# Sequence edits in a minibinder against an Ensifer phage tail assembly chaperone

The target is a phage tail assembly chaperone from Ensifer.

Target sequence: MFKLSKSFTFPWPVKVLEPDQNNPGKLLEHEFAAQFLLIDREEAAANDRKRLEIVMRSREETDPAKLRTIMDELAEHDRASIKRVLCGWDERLCDESGKPIPFDEVNLREVMKHARVEAALARAYSEAISEDKARLGN

Starting binder sequence: MRKLTEEETQRAGEAFVRYMKTGELPPELQELKEEYKKQQGEPPKEQADLALALMEFVDENAQ

The predicted pose of the binder on its target:
Amino acid sequence: MFKLSKSFTFPWPVKVLEPDQNNPGKLLEHEFAAQFLLIDREEAAANDRKRLEIVMRSREETDPAKLRTIMDELAEHDRASIKRVLCGWDERLCDESGKPIPFDEVNLREVMKHARVEAALARAYSEAISEDKARLGN
Amino acid sequence: MRKLTEEETQRAGEAFVRYMKTGELPPELQELKEEYKKQQGEPPKEQADLALALMEFVDENAQ
Repeated sequence: MFKLSKSFTFPWPVKVLEPDQNNPGKLLEHEFAAQFLLIDREEAAANDRKRLEIVMRSREETDPAKLRTIMDELAEHDRASIKRVLCGWDERLCDESGKPIPFDEVNLREVMKHARVEAALARAYSEAISEDKARLGN
Repeated sequence: MRKLTEEETQRAGEAFVRYMKTGELPPELQELKEEYKKQQGEPPKEQADLALALMEFVDENAQ
């Protein structure tokens, strides 16, 4: 049965890298599963157009401080895009004491302050939607 | 490993302008990219993604 659904969510592995304190020059990989929302093509295209607009402005800017402002705008766009599609995570995402971090708005905001985690989430979502498009007959 | 001075941070800013305009990775950003790789893993390949990742990396290592 095909359902014309307003939303579709799915789990996907997220791999976070960090420096190994005990082995300089090496990285540790940590994995948790995120629950993502698959947004429809019109919304995805609008997000892509907005991102491209910001990127094109960055290519025309000649002042380093103004370029930085444009790149901050790009970062905020990317962060908002992750917050739009992130619906949950499993118990493997833990705080410093090893306790699972519950998924909620406050904790999402705190987790997104970690550039490594934000980057891992972005990579995971990009990977997931690429795999889904390939499965659906590329 | 290496903390960036205020002067190095300013030169990185000017290098970002050149990189975004030309698409050619300047020596300053090549050095930063190699350090990024040691600490963060493989950097993004696309122009704007790489620039953003390196800018955030500079922020984390600024004096």

All structures and all shifts in binding described here are computed predictions, untested by experiment.

## 1. Positions 39 and 52

The first variant changes the binder from Q to E at position 39 and L to K at position 52. Q39, in helix 2, has a backbone hydrogen bond with target R116, and L52, in helix 3, rests against target M71, L74 and A75.

The variant outperforms the starting design in silico and becomes the parent sequence. E39 keeps the hydrogen bond. K52 still lies along target L74 and A75 and adds a salt bridge to target D78. Lysine's hydrocarbon stem and charged tip probably suit this partly nonpolar, partly acidic patch, despite the nearby positive charge of target R51.

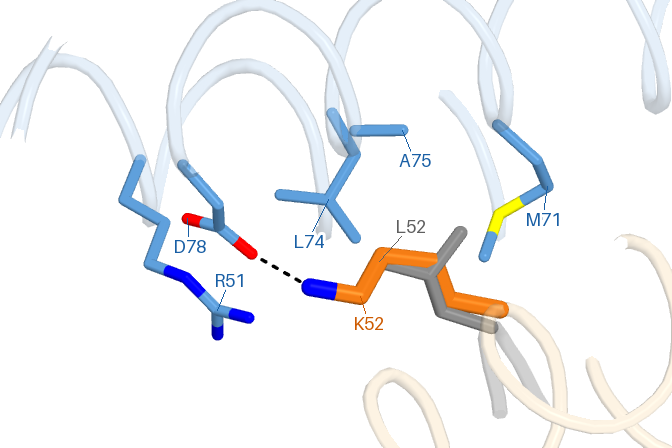
L to K at position 52, with the old side chain in gray, the new one in orange, and target R51, M71, L74, A75 and D78 in blue. In every panel, a dashed line is a polar contact in that particular model; the description keeps to bonds found in a majority of the models.

## 2. Positions 13 and 48

The edits are G to Y at position 13 and A to N at position 48. G13, in helix 1, grazes target P64, and A48, in helix 3, sits against target V55.

The pair is predicted to be severely damaging and is dropped. No reliable binding arrangement emerges, so contacts cannot explain the result, though either larger residue may crowd the interface.

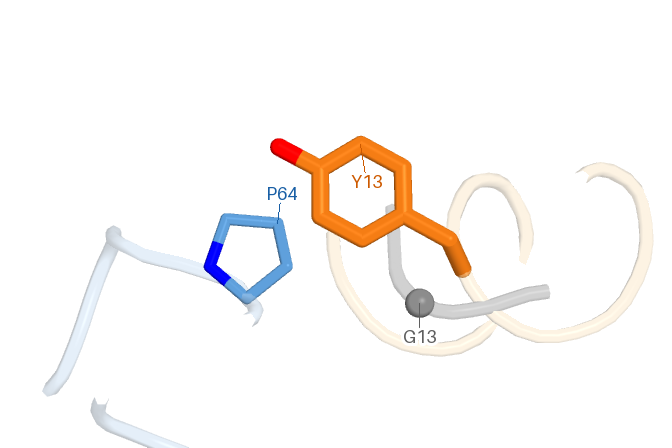
G to Y at position 13, overlaid on the parent's pose near target P64.

## 3. Positions 24, 40 and 49

This variant combines E to K at position 24, Q to Y at position 40 and D to S at position 49. Loop residue E24 has no stable target contact, and Q40, in helix 2, brushes target L17, L27 and R116. D49, in helix 3, forms a salt bridge with target R51 but lies near the like-charged target D78.

These edits are expected to enhance affinity, and all three join the parent sequence. Y40 lies against target A115 and R116, S49 hydrogen-bonds to target R51, and K24 remains unengaged. Binder E39 and E46 gain salt bridges to target R116 and R51, respectively. Aromatic packing and relief of repulsion from D78 may both contribute, but neither is tested alone.

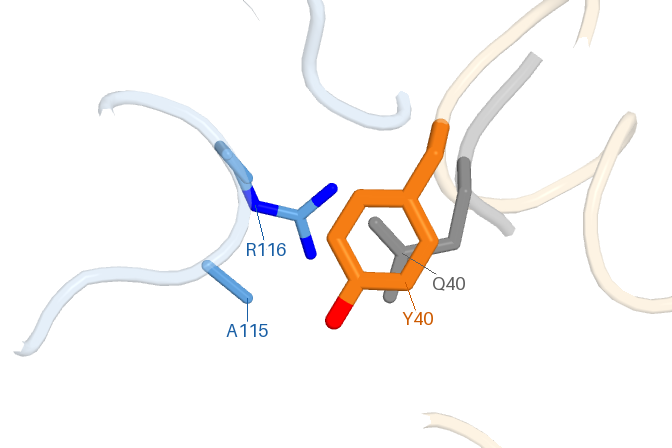
Q to Y at position 40, with target A115 and R116.

## 4. Positions 16, 51 and 52

F to A at position 16 accompanies A to K at position 51 and K to M at position 52. F16 and A51 lightly contact target L67 and M71, respectively, while K52 pairs with target D78.

The variant underperforms badly in silico and is discarded. Its placement on the target is uncertain. Losing the salt bridge, putting a charge beside M71 and removing an aromatic ring are all possible causes.

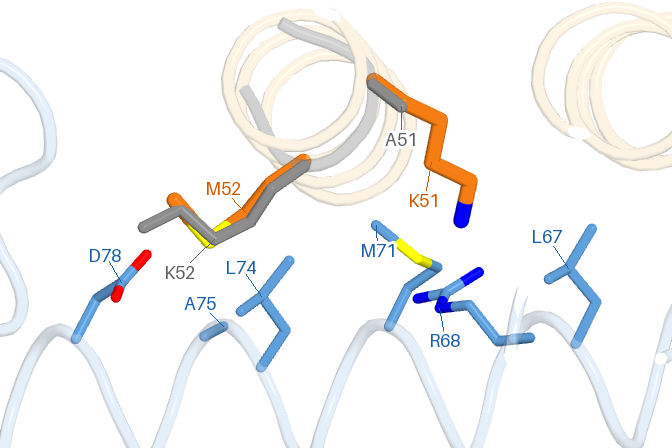
K to M at position 52 and A to K at position 51, with target residues including M71, L74 and D78.

## 5. Positions 42 and 46

Both edits fall in a binder loop: E to V at position 42 and E to G at position 46. E42 skims target R123, and E46 forms a salt bridge with target R51.

The changes are predicted to be tolerated, without a gain, so the parent sequence stays. V42 brushes target L17 and R123, and G46 has no lasting contact. The loop's salt bridge therefore appears dispensable.

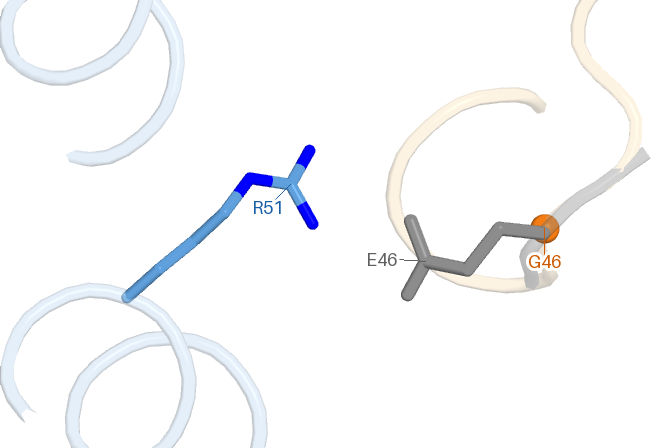
E to G at position 46, with target R51.

## 6. Positions 20 and 39

Here M to A at position 20 is paired with E to K at position 39. M20, in helix 1, nestles against target S58, R59 and L67. E39 contacts target P19 and holds target R116 through packing, a backbone hydrogen bond and a salt bridge.

A large reduction in affinity is expected, and neither edit is kept. A20 reaches only L67, K39 merely grazes P19, and binder Q47 loses its hydrogen bond to target R59. Reduced packing and repulsion between lysine and R116 are both plausible.

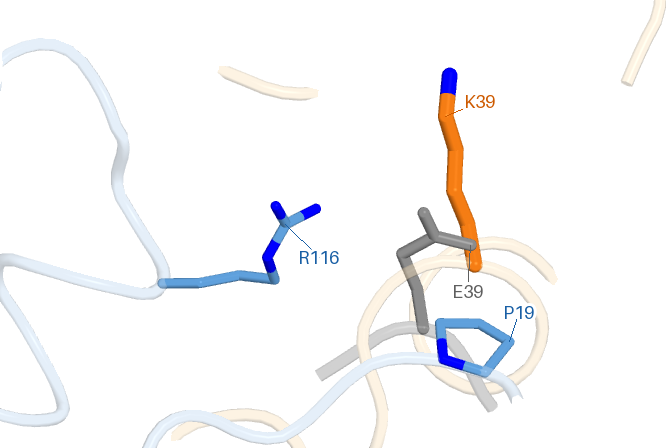
E to K at position 39, with target P19 and R116.

## 7. Positions 39 and 55

The edits are E to L at position 39 and M to A at position 55. E39 engages target P19 and R116, while M55, in helix 3, covers target L67, R68 and M71.

In silico the variant roughly matches the parent sequence, which is retained. L39 keeps only the backbone hydrogen bond to R116, and A55 contacts R68 and forms a backbone hydrogen bond with it. A new salt bridge between binder E56 and target R79 may offset the losses, or the lost contacts may contribute little.

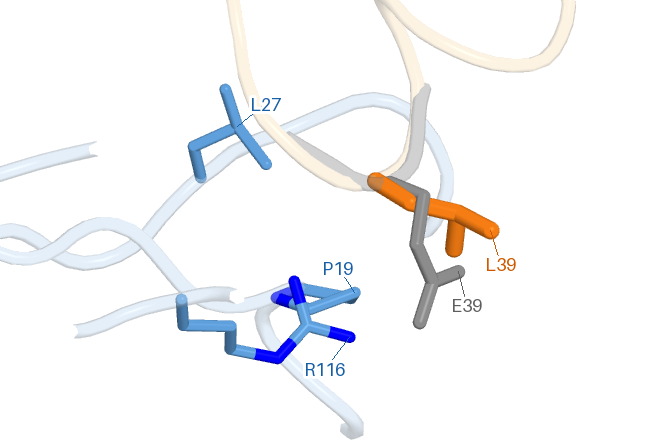
E to L at position 39, with target P19, L27 and R116.

## 8. Positions 48 and 52

Helix 3 receives A to M at position 48 and K to H at position 52. A48 touches target V55, and K52 spans target L74, A75 and D78.

This combination is predicted to be highly damaging and is set aside. M48 reaches target V55, S58, M71 and L74, yet binder M20 and Q47 both lose target R59. H52 retains only A75. The added bulk may displace neighboring contacts, while the shorter, mostly neutral histidine forfeits the salt bridge.

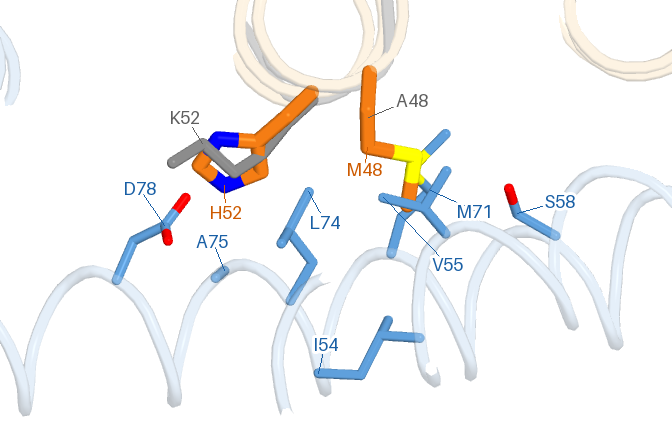
K to H at position 52 and A to M at position 48, with target residues including V55, A75 and D78.

## 9. Positions 17 and 60

V to Y at position 17 comes with E to K at position 60. V17, in helix 1, fits against target T62, P64 and L67, whereas E60, in helix 3, only skims target A115.

The variant underperforms by a wide margin in silico and is not adopted. With no dependable model of the complex, the cause is unresolved, although tyrosine may be too large for valine's site.

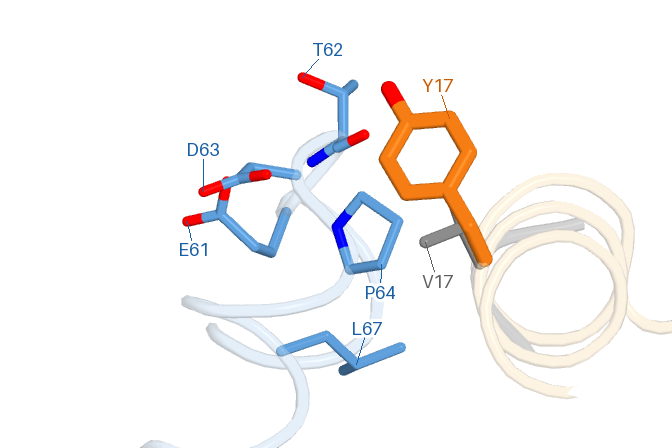
V to Y at position 17, overlaid on the parent's pose near target T62, P64 and L67.

## 10. Positions 39 and 56

This variant carries E to D at position 39 and E to L at position 56. E39 contacts target P19 and R116, and E56, in helix 3, has marginal contact with target A75.

Affinity is expected to stay about level, and the parent sequence stands. D39 preserves the backbone hydrogen bond and salt bridge to R116 without the packing, and L56 has no steady partner. Glutamate's extra length at position 39 seems to matter little.

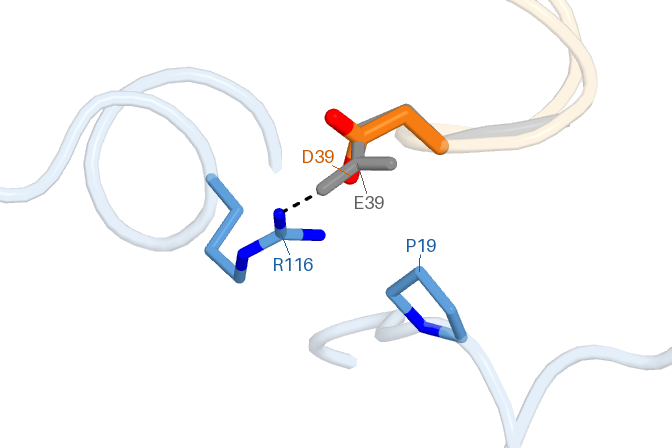
E to D at position 39, with target P19 and R116.

## 11. Positions 17, 39 and 56

The edits are V to R at position 17, E to K at position 39 and E to K at position 56. V17 meets target T62, P64 and L67, E39 pairs with target R116, and E56 brushes target A75.

Together they are expected to reduce affinity sharply, and none is kept. R17 loses L67, and K39 retains only its backbone hydrogen bond. K56 gains a salt bridge to target E118, which is apparently outweighed by poorer nonpolar packing, a positive charge beside R116, or both.

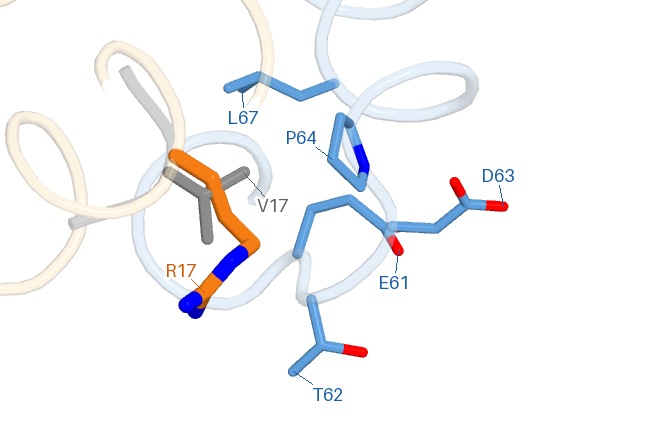
V to R at position 17, with target E61, T62, D63, P64 and L67.

## 12. Positions 39, 48 and 51

E to Y at position 39 joins A to K at position 48 and A to D at position 51. E39 engages target P19 and R116, A48 abuts target V55, and A51 grazes target M71.

The set is predicted to be very damaging and is rejected. No trustworthy pose is available to show why. Charged side chains probably fit poorly where the alanines face nonpolar target residues.

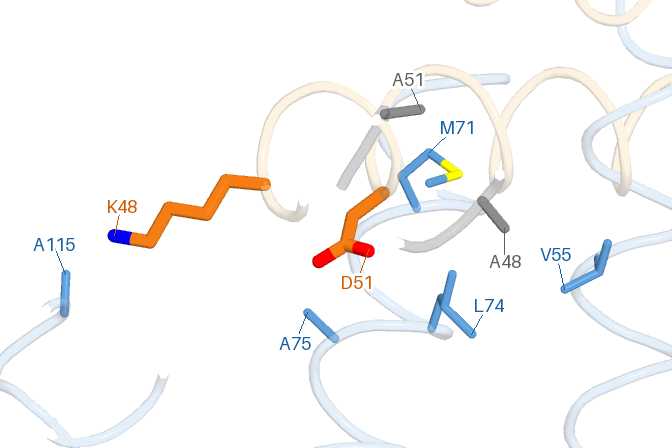
A to K at position 48 and A to D at position 51, overlaid on the parent's pose near target V55, M71 and L74.

## 13. Positions 16 and 46

This variant introduces F to W at position 16 and E to W at position 46. F16, in helix 1, just reaches target L67, and E46 pairs with target R51.

It greatly underperforms the parent sequence in silico and is dropped. W16 spreads over target L67, R68 and M71, but binder M20 loses target S58 and R59. W46 has no stable contact. Since variant 5 tolerates losing the same salt bridge, tryptophan's bulk is the likelier cause, perhaps through W16 displacing M20.

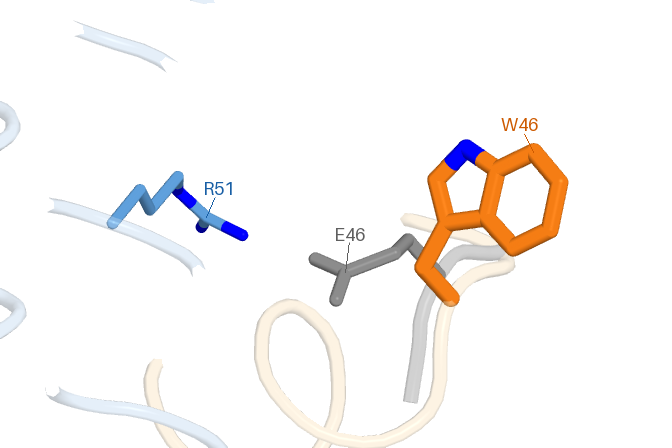
E to W at position 46, with target R51.

## 14. Positions 39 and 48

E to Y at position 39 is combined with A to F at position 48. E39 contacts target P19 and R116, and A48 lies against target V55.

The edits are expected to reduce affinity and are not retained. Y39 keeps P19 and the backbone hydrogen bond but lacks the salt bridge. F48 contacts target V55 and R59, while binder M20 and Q47 lose R59. The same loss in variant 8 suggests that bulk at position 48 disrupts these neighbors.

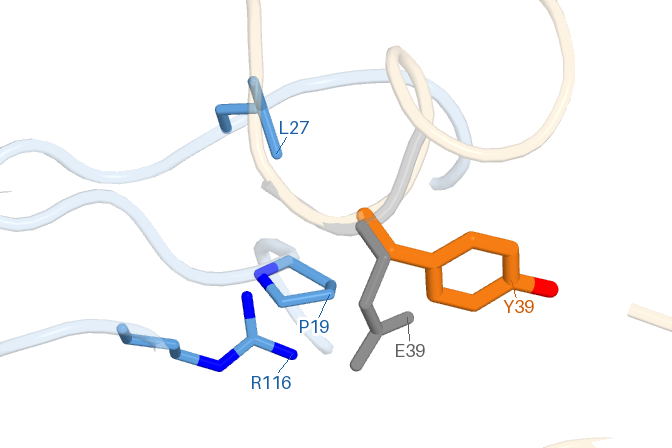
E to Y at position 39, with target P19, L27 and R116.

## 15. Positions 40, 46 and 52

The edits are Y to Q at position 40, E to D at position 46 and K to T at position 52. Y40 rests on target A115 and R116, E46 pairs with target R51, and K52 spans target L74, A75 and D78.

The variant is predicted to be strongly damaging, leaving the parent sequence in place. D46 preserves its salt bridge, but T52 touches only A75. Q40 trades packing for a hydrogen bond to R116, and binder E39 loses its salt bridge. The losses around positions 40 and 52 are the probable causes.

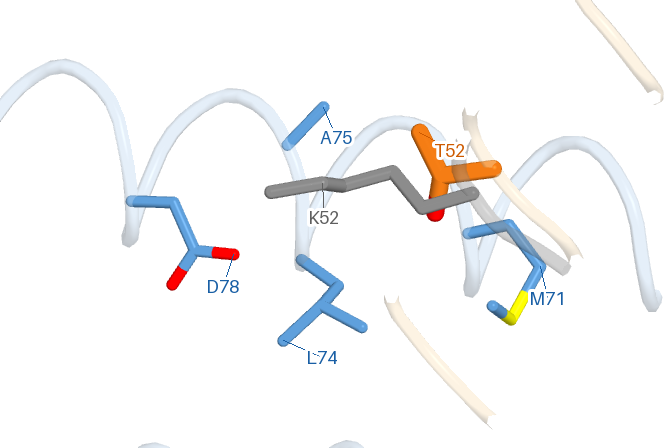
K to T at position 52, with target M71, L74, A75 and D78.

## 16. Positions 38, 39 and 40

Helix 2 takes K to W at position 38, E to Y at position 39 and Y to V at position 40. K38 brushes target P19 and L27, while E39 and Y40 both engage target R116.

A steep fall in affinity is expected, and the edits are discarded. The binder cannot be placed reliably, so disruption of the contacts around R116 is only a conjecture.

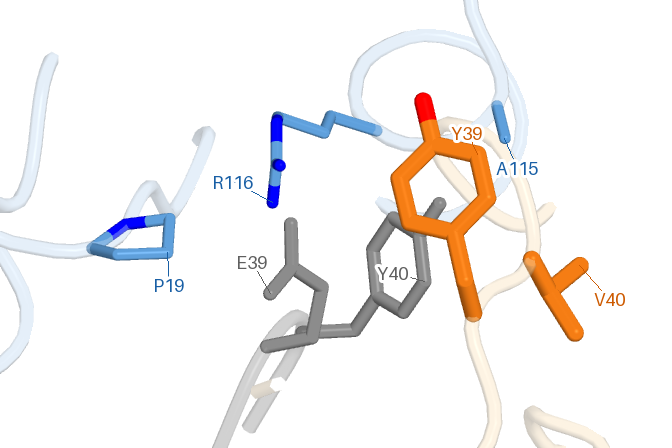
E to Y at position 39 and Y to V at position 40, overlaid on the parent's pose near target P19, A115 and R116.

## 17. Positions 41, 42 and 51

This variant has G to P at position 41, E to Q at position 42 and A to I at position 51. The original contacts are all light: G41 with target L17 and L27, E42 with target R123, and A51 with target M71.

In silico it underperforms heavily, and it is not kept. No convincing complex is obtained. Proline may restrict the binder's loop, or isoleucine may need more room than position 51 offers.

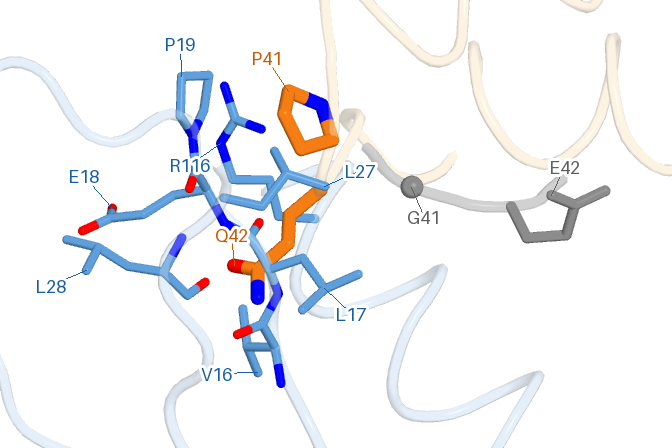
G to P at position 41 and E to Q at position 42, overlaid on the parent's pose near target L17, L27 and R116.

## 18. Positions 20 and 60

M to Y at position 20 accompanies E to I at position 60. M20 lies against target S58, R59 and L67, and E60 grazes target A115.

The pair is predicted to be severely damaging and is dropped. Y20 keeps methionine's partners and adds target M71, I60 still grazes A115, and binder E39 loses its packing against target R116. These contacts do not readily explain so large a decline.

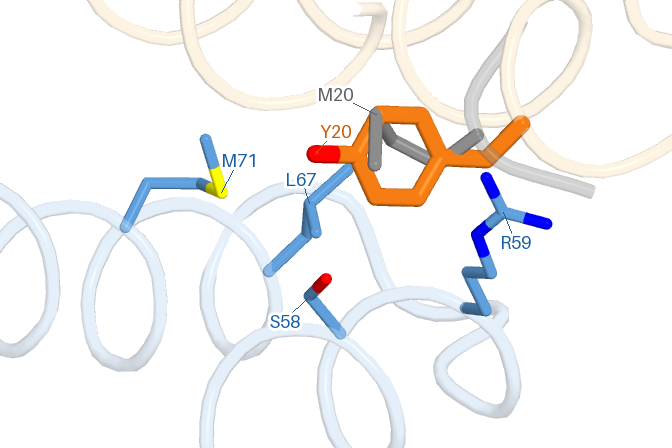
M to Y at position 20, with target S58, R59, L67 and M71.

## 19. Positions 20, 39 and 40

The edits are M to L at position 20, E to A at position 39 and Y to M at position 40. M20 contacts target S58, R59 and L67, while E39 and Y40 together cover target P19, A115 and R116.

They are expected to reduce affinity greatly and are not adopted. The binder shifts on the target, none of the new residues makes a steady contact, and binder V17 loses target L67. Altering both contact regions at once may leave too little to hold the original orientation.

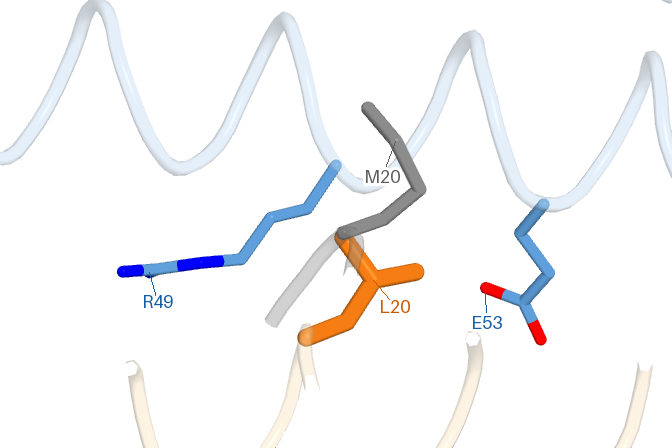
M to L at position 20, with the parent binder overlaid on the new pose near target R49 and E53.

## Best design and what the predictions favor

Variant 3 is the best design, far outperforming the start in silico with a confidently modelled interface. It carries E to K at position 24, Q to E at position 39, Q to Y at position 40, D to S at position 49 and L to K at position 52.

Final binder sequence: MRKLTEEETQRAGEAFVRYMKTGKLPPELQELKEEYKKEYGEPPKEQASLAKALMEFVDENAQ

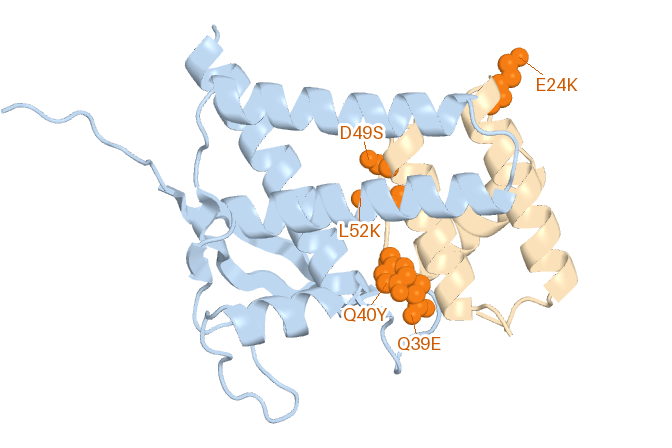
The final complex, with the target in pale blue, the binder in pale orange and side chains that differ from the start as orange spheres.

Because every variant combines edits, preferences at single positions are inferred. The predictions favor nonpolar packing around target L67, supplied by a compact valine at binder position 17 and a flexible methionine at 20. They favor lysine at 52, which crosses target L74 and A75 to reach D78, and a small neutral hydrogen-bonding residue at 49, facing target R51. Target R116 is best served by tyrosine at 40 and a backbone hydrogen bond at 39, where an acidic side chain fits but appears optional. Binder Q47 and D59 provide polar partners for target R59 and R68, though neither is varied.

Binder positions 42, 46, 55 and 56 accept some change. The predictions disfavor variants that enlarge G13, F16, V17, A48 or A51, replace M20 or K52, or put lysine at 39. They favor keeping the closely fitted side chains small, even where a bulkier one would touch more of the target.